# Fitting a minibinder to an HxlR-type helix-turn-helix protein

How can a binder cover a helical surface rich in leucine, valine and aromatic rings while accommodating the acidic side chains and backbone groups around it? That is the challenge of this site on an HTH hxlR-type domain-containing protein from Alphaproteobacteria.

Target: MTSTWGVLTLIALKSGTLRFSELRRKVNGVSERMLTQTLQQLEGDRLLTRRSYPVVPPHVEYTLTDLGHEAAAHVECLANWVEDHMPQLAAMPEQA

Starting binder: SDDEEDEVRRLLRELKELERELKEAERKNPDRYDEDTKIELRIALRRIRSAIRFVKRLMRSGFSVRFIKGFIRALVILVEAALAIFKARARRRS

Predicted structure:
């Protein structure tokens, strides 16, 4: 099992309700099979809800629960801190 | 299962060890960091502690072991990055 796909999916959903294809684009590198499995696990854990629309073509959306938002916030706060401070390491010029 | 619960406990210990290492970086070597870096270190430590408390709440409530495991792994990666940032900022002892 890929250990961090669940967390990355929750972070992607902080912006609001997303469709499967939108999630796949936001969670870079995730396969369709892995994202499907991840969403099923997160739904089973009540970290997000799934809504299916009876239309053609079929339309499915995912939305964080309150708990899902809380979990995502903890990781995102740390990730933002690291990102804000990483340029001091990663912005060093290449030496010719 | 018992194997997955053991893995969660191991990961939590690893996360706490990283937190302690970060805390000790400031405490043992107060003159190796400027004041701005010390402030940033304290902010990072506060966020890590808050995340650990959240993990402990999930564990006490019997929440999904599979999710908790992945969550702690994500935190470990981020705290390792934070530690690397602070180690790069440390002044050389003279």
């Amino acid at each position: 099992m890929t250990s961090t796909w669940g967390v990355l999916t929750l972070i992607a959903l902080k912006s609001g309700t997303l469709r499967f294809s939108e999630l796949r684009r936001k969670v870079n590198g995730v396969s369709e099979r892995m994202l499907t499995q991840t969403l099923q696990q997160l739904e089973g854990d009540r970290l997000l809800t799934r809504r299916s629309y009876p239309v053609v073509p079929p339309h499915v959306e995912y939305t964080l629960t309150d708990l899902g938002h809380e979990a995502a916030a903890h990781v995102e706060c740390l990730a933002n801190w690291v990102e804000d401070h990483m340029p001091q390491l990663a912005a060093m010029p290449e030496q010719a | 299962s018992d194997d997955e619960e053991d893995e969660v406990r191991r990961l939590l210990r690893e996360l706490k060890e990283l937190e302690r290492e970060l805390k000790e970086a400031e405490r043992k070597n107060p003159d190796r960091y400027d004041e701005d870096t010390k402030i940033e270190l304290r902010i990072a430590l506060r966020r890590i502690r808050s995340a650990i408390r959240f993990v402990k709440r999930l564990m006490r409530s019997g929440f999904s072991v599979r999710f908790i495991k992945g969550f702690i792994r994500a935190l470990v990666i981020l705290v390792e990055a934070a530690l690397a940032i602070f180690k790069a900022r440390a002044r050389r002892r003279s």

All structures and binding outcomes here are computer predictions, not measurements. Each variant mutates the running best, initially the starting binder. Residues belong to the binder unless marked as the target's.

## F54L + A81I

Problem: F54 in helix 2 lies against target L67, E70, A71 and H74, and A81 in helix 3 meets target V82. What follows from shrinking one and enlarging the other?

Solution: The variant is predicted to bind far worse, with no reliable placement on the target. Losing the broad ring, crowding position 81, or both could be responsible.

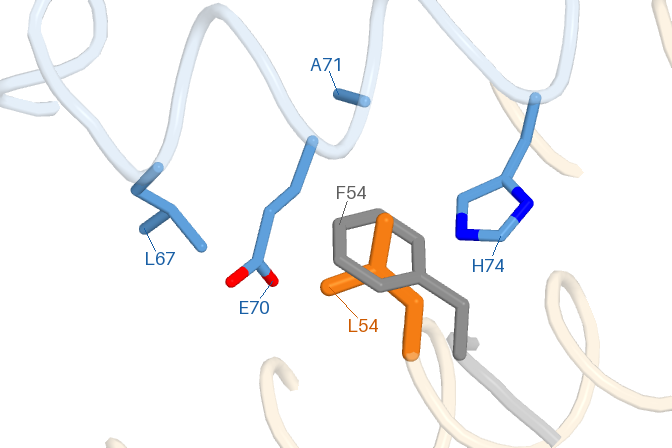
F54L, with the old side chain gray, the new one orange, and target L67, E70, A71 and H74 blue. These views use one predicted model apiece and draw its polar contacts as dashes; some don't hold up in repeat predictions, and the text doesn't count them.

## E40Y + I43L

Problem: In helix 2, E40 touches target W81, while I43 has no steady partner. How do tyrosine and leucine fare?

Solution: The modelled interface deteriorates. Y40 reaches target W81 and H85, and L58 gains target L67, but F86 loses target W81. The tyrosine may compete with F86 for that ring.

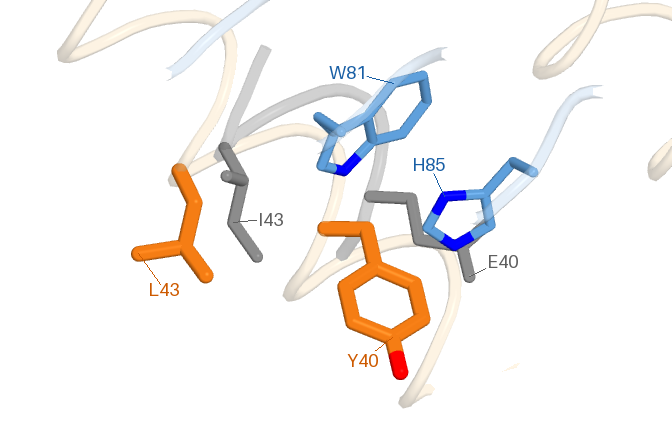
E40Y + I43L with target W81 and H85.

## F54L + S64Y

Problem: F54 spans target L67, E70, A71 and H74, and loop residue S64 hydrogen-bonds to target D45. What if the first loses a ring and the second gains one?

Solution: This is a far poorer predicted binder, lacking a dependable pose. Its shared mutation with F54L + A81I casts suspicion on leucine at 54, though neither variant isolates it.

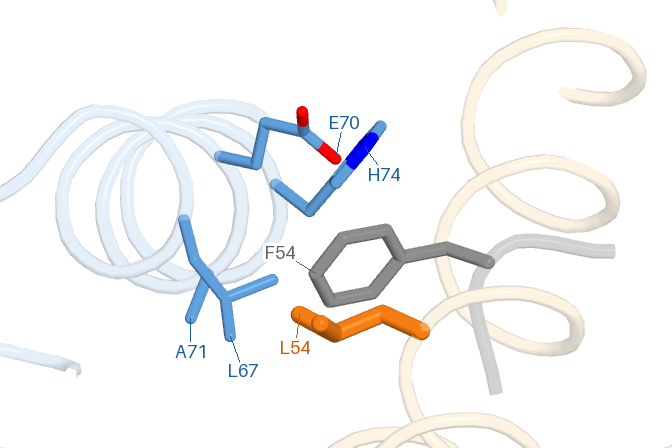
F54L beside target L67, E70, A71 and H74.

## I43V + L75R

Problem: I43 makes no lasting contact, and L75 in helix 3 grazes target V75 and L78. What do valine and arginine do here?

Solution: Binding becomes far less likely by the model, which finds no convincing arrangement. Arginine plausibly brings an unpaired charge into nonpolar surroundings.

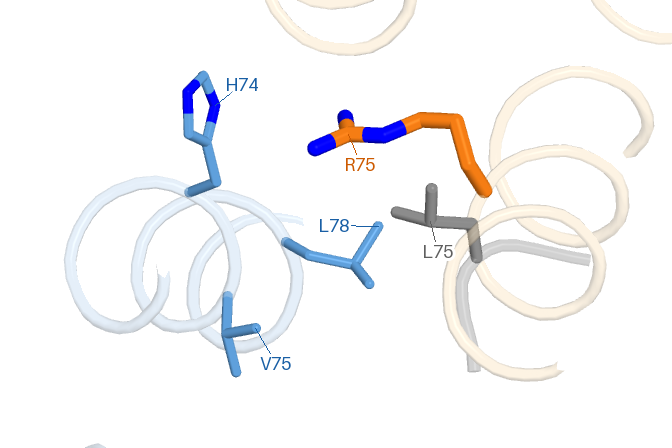
L75R near target H74, V75 and L78.

## R47V + F71W

Problem: R47 in helix 2 rests on target C77 and L78, and F71 in helix 3 on target V7, A71 and V75. How do a shorter chain and a larger ring compare?

Solution: They come out far behind in the prediction. The pose is uncertain, but tryptophan may be too bulky, or valine too short.

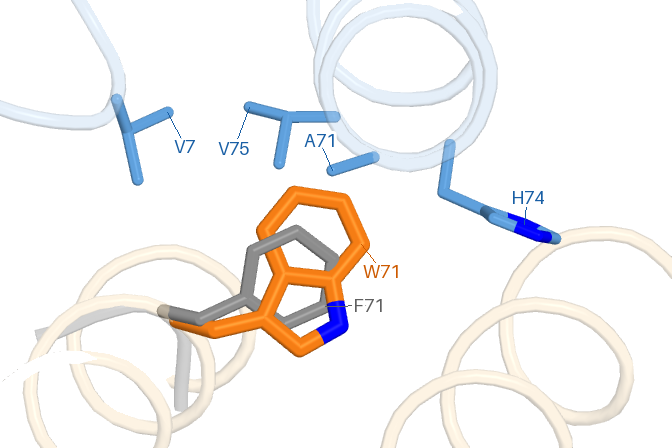
F71W, overlaid on the earlier pose, with target V7, A71, H74 and V75.

## R73G + F86L

Problem: In helix 3, R73 brushes target S3 and F86 leans on target W81. What does trimming both do?

Solution: The variant is predicted to bind worse. L86 still meets target W81, while G73 has no steady contact. Leucine may cover the ring less fully, and glycine may loosen the helix.

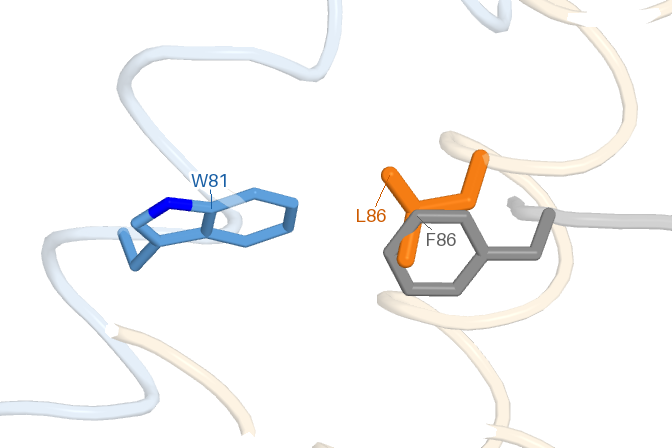
F86L beside target W81.

## F54Y + F71N

Problem: F54 and F71 both touch target A71, also reaching target H74 and V75 respectively. What happens when both become more polar?

Solution: The modelled interface deteriorates sharply, leaving no trustworthy pose. Asparagine probably sacrifices nonpolar packing, and the tyrosine's effect cannot be separated from it.

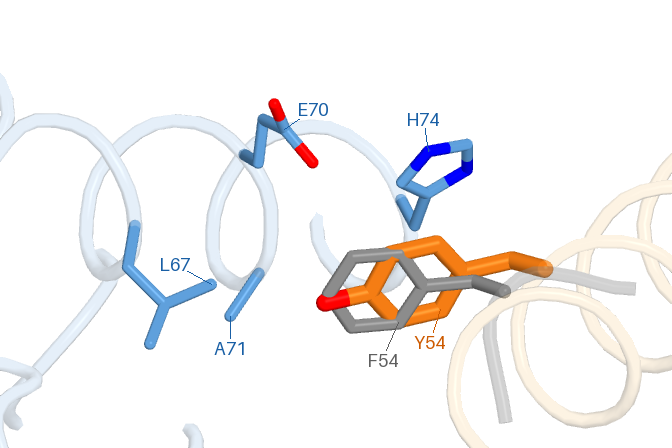
F54Y with target L67, E70, A71 and H74.

## F71V + A74W

Problem: F71 and A74, a helical turn apart, both contact target V7. What comes of shifting bulk from 71 to 74?

Solution: A much poorer predicted binder results, with no settled placement. Valine may leave a hollow, while tryptophan may not fit alanine's space.

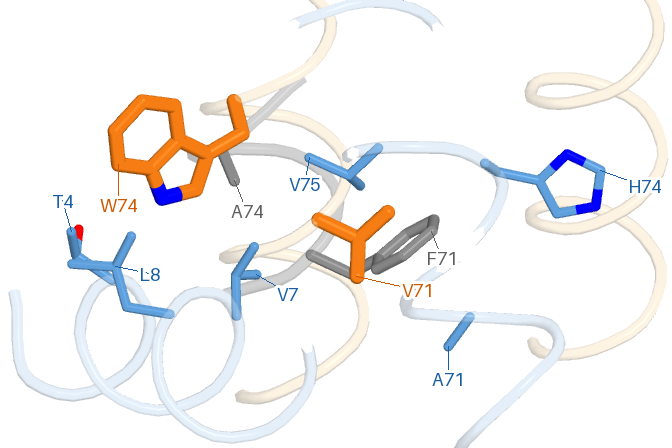
F71V + A74W with target T4, V7, L8, A71, H74 and V75.

## S64D + L78G

Problem: S64 hydrogen-bonds to target D45, and binder L78 in helix 3 nestles against target L78 and A79. How do aspartate and glycine fare?

Solution: The pair falls far behind in the prediction. D64 has a backbone hydrogen bond with target D45, but G78 only skims target L78 and V82, and I48 and A74 lose their contacts. Lost packing, helix flexibility and repulsion between acids could all contribute.

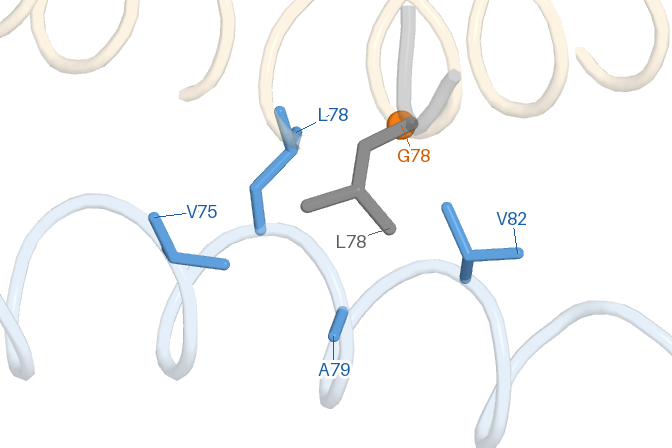
L78G facing target V75, L78, A79 and V82.

## G70E + R89I

Problem: In helix 3, G70 lightly touches target S3 and V7, and R89 grazes target H85. What do glutamate and isoleucine change?

Solution: The variant is predicted to bind better and becomes the running best. Binder E70 lies against target S3 and T4 and hydrogen-bonds to the backbone of target G6. I89 meets target Q88, and R47 gains a hydrogen bond to target C77's backbone. Glutamate plausibly caps the free amide groups where a target helix begins, though either mutation could supply the gain.

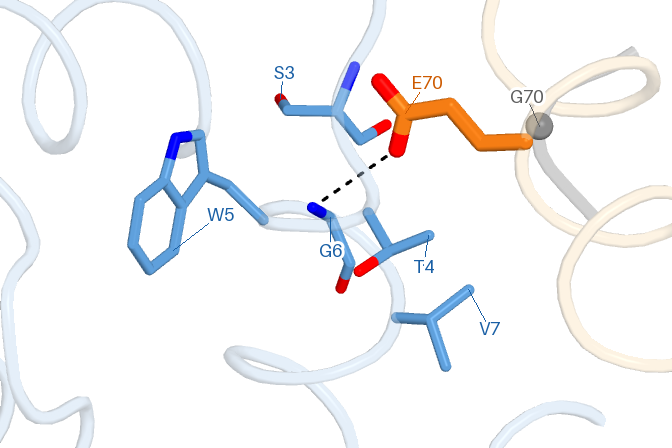
G70E with target S3, T4, W5, G6 and V7.

## F63T + A82I

Problem: Loop residue F63 contacts target D45, L47 and L67, while A82 in helix 3 touches target W81. What if the first shrinks and the second grows?

Solution: The modelled interface improves, and both mutations join the running best. T63 retains only target D45, and I48 loses target L78, but I82 spans target W81 and V82. Fuller nonpolar packing there may outweigh the losses, or threonine may suit the loop.

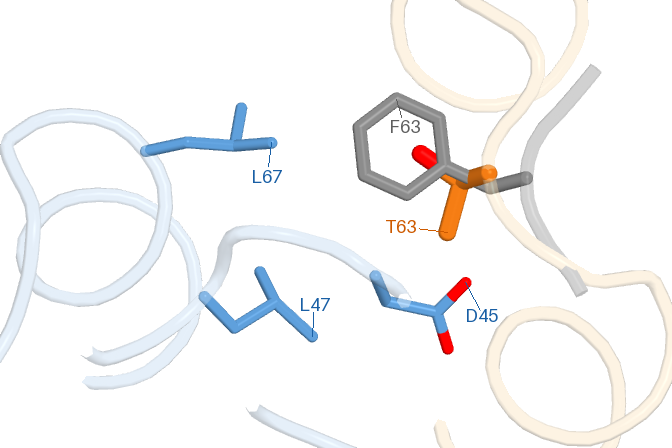
F63T near target D45, L47 and L67.

## S61L + R66S

Problem: S61 in helix 2 has no steady partner, while R66 in helix 3 touches and hydrogen-bonds to target Q41. How do leucine and serine compare?

Solution: Predicted binding is about the same, so the running best stays. L61 reaches target L67, and S66 keeps a hydrogen bond to target Q41. Packing gained and lost may cancel.

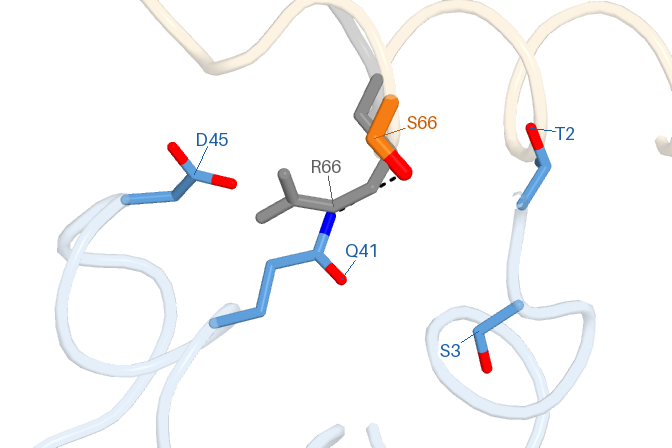
R66S with target T2, S3, Q41 and D45.

## A51I + V65A

Problem: A51 in helix 2 meets target H74, and V65 in helix 3 makes no lasting contact. What follows from enlarging one and trimming the other?

Solution: The variant comes out roughly level in the prediction and is not kept. I51 adds target L78, while L75 and R92 gain target V75 and M92. However, A44 loses target W81 and R47 loses target C77, suggesting an even trade.

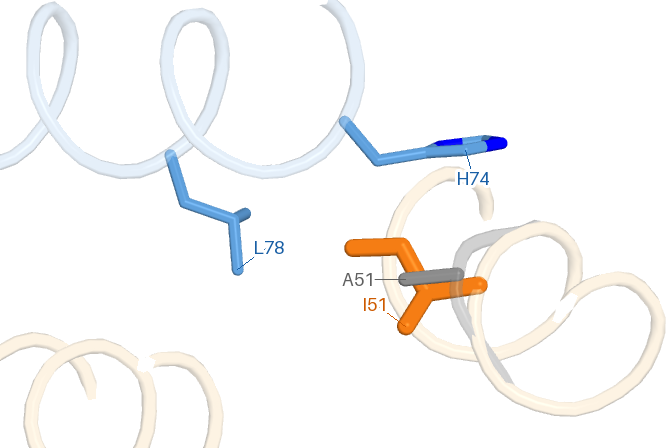
A51I beside target H74 and L78.

## L41S + R47E

Problem: In helix 2, L41 has no steady contact, while R47 touches target C77 and bonds to its backbone. What do serine and a charge reversal do?

Solution: The prediction hardly moves, and neither mutation is kept. E47 hydrogen-bonds to target H74 and lies along target C77 and L78. E40 gains a backbone hydrogen bond with target W81, and R66 a salt bridge with target D45. Positive charge at 47 seems dispensable.

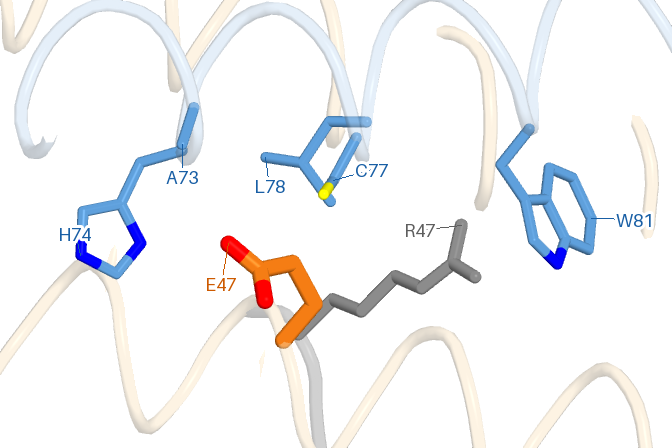
R47E with target H74, C77, L78 and W81.

## F67L + L78A

Problem: In helix 3, F67 sits among target L10, L42 and L47, and binder L78 meets target L78 and A79. How do smaller nonpolar residues fare?

Solution: The variant is less likely to bind, by the model. L67 trades target L10 for target D45, and A78 loses target A79. Contacts elsewhere shift both ways, but the smaller side chains probably underfill the hydrophobic surface.

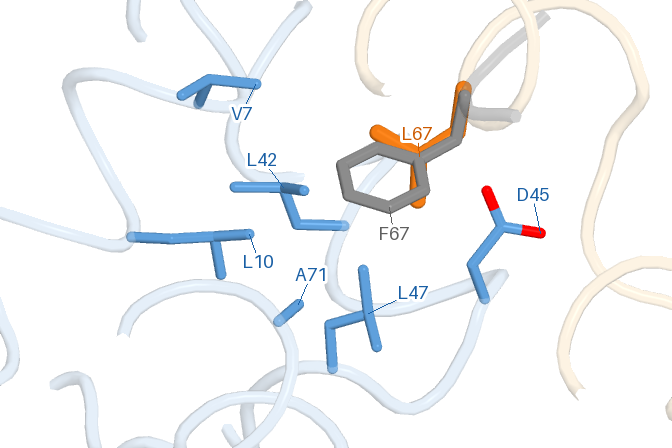
F67L among target L10, L42, D45 and L47.

## E40P + L75R

Problem: E40 now hydrogen-bonds to target W81 and touches target H85, while L75 skims target V75 and L78. What do proline and arginine bring?

Solution: The variant is predicted to bind far worse and has no credible pose. Proline removes the carboxylate and may distort helix 2, while arginine again risks burying a charge.

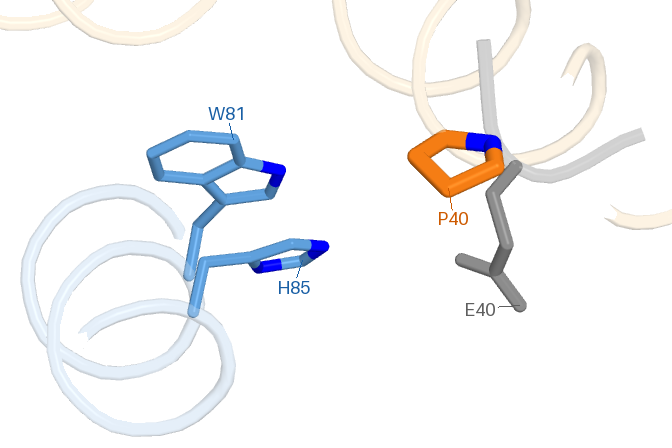
E40P near target W81 and H85.

## The resulting design

The overall best carries F63T + G70E + A82I + R89I. It is predicted to bind far better than the start, with a confidently modelled interface.

Final binder: SDDEEDEVRRLLRELKELERELKEAERKNPDRYDEDTKIELRIALRRIRSAIRFVKRLMRSGTSVRFIKEFIRALVILVEAILAIFKAIARRRS

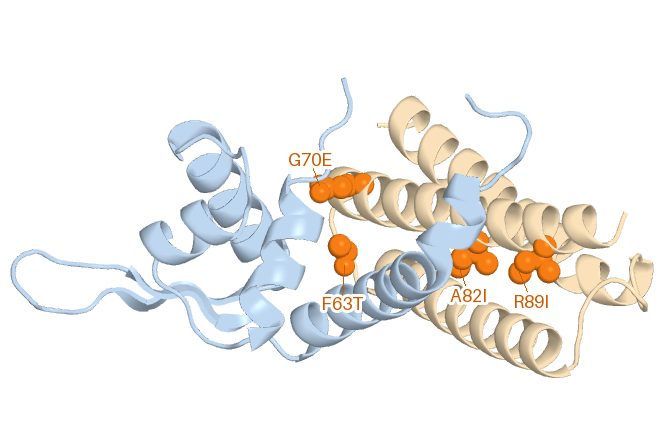
The final complex, with the target pale blue, the binder pale orange and mutated side chains as orange spheres.

## What this target wants

The predictions favor a well-filled hydrophobic center: F54 against target L67 and H74, F67 among target L10, L42 and L47, F71 on target A71 and V75, and leucine at 78 on target L78 and A79. I82, I85 and F86 surround target W81, and I89 extends the packing to target Q88.

At the rim, they favor polar partners: glutamate at 70 for the backbone of target W5, G6 and V7, S64 and T63 beside target D45, R57 for target E70, and E40 for target W81. Positions 47, 51 and 66 appear more tolerant.

The predictions disfavor variants that replace F54 or F71, shrink position 78, put arginine at 75, or introduce glycine or proline into the contacting helices. Because the mutations come in pairs, each single-position preference remains an inference.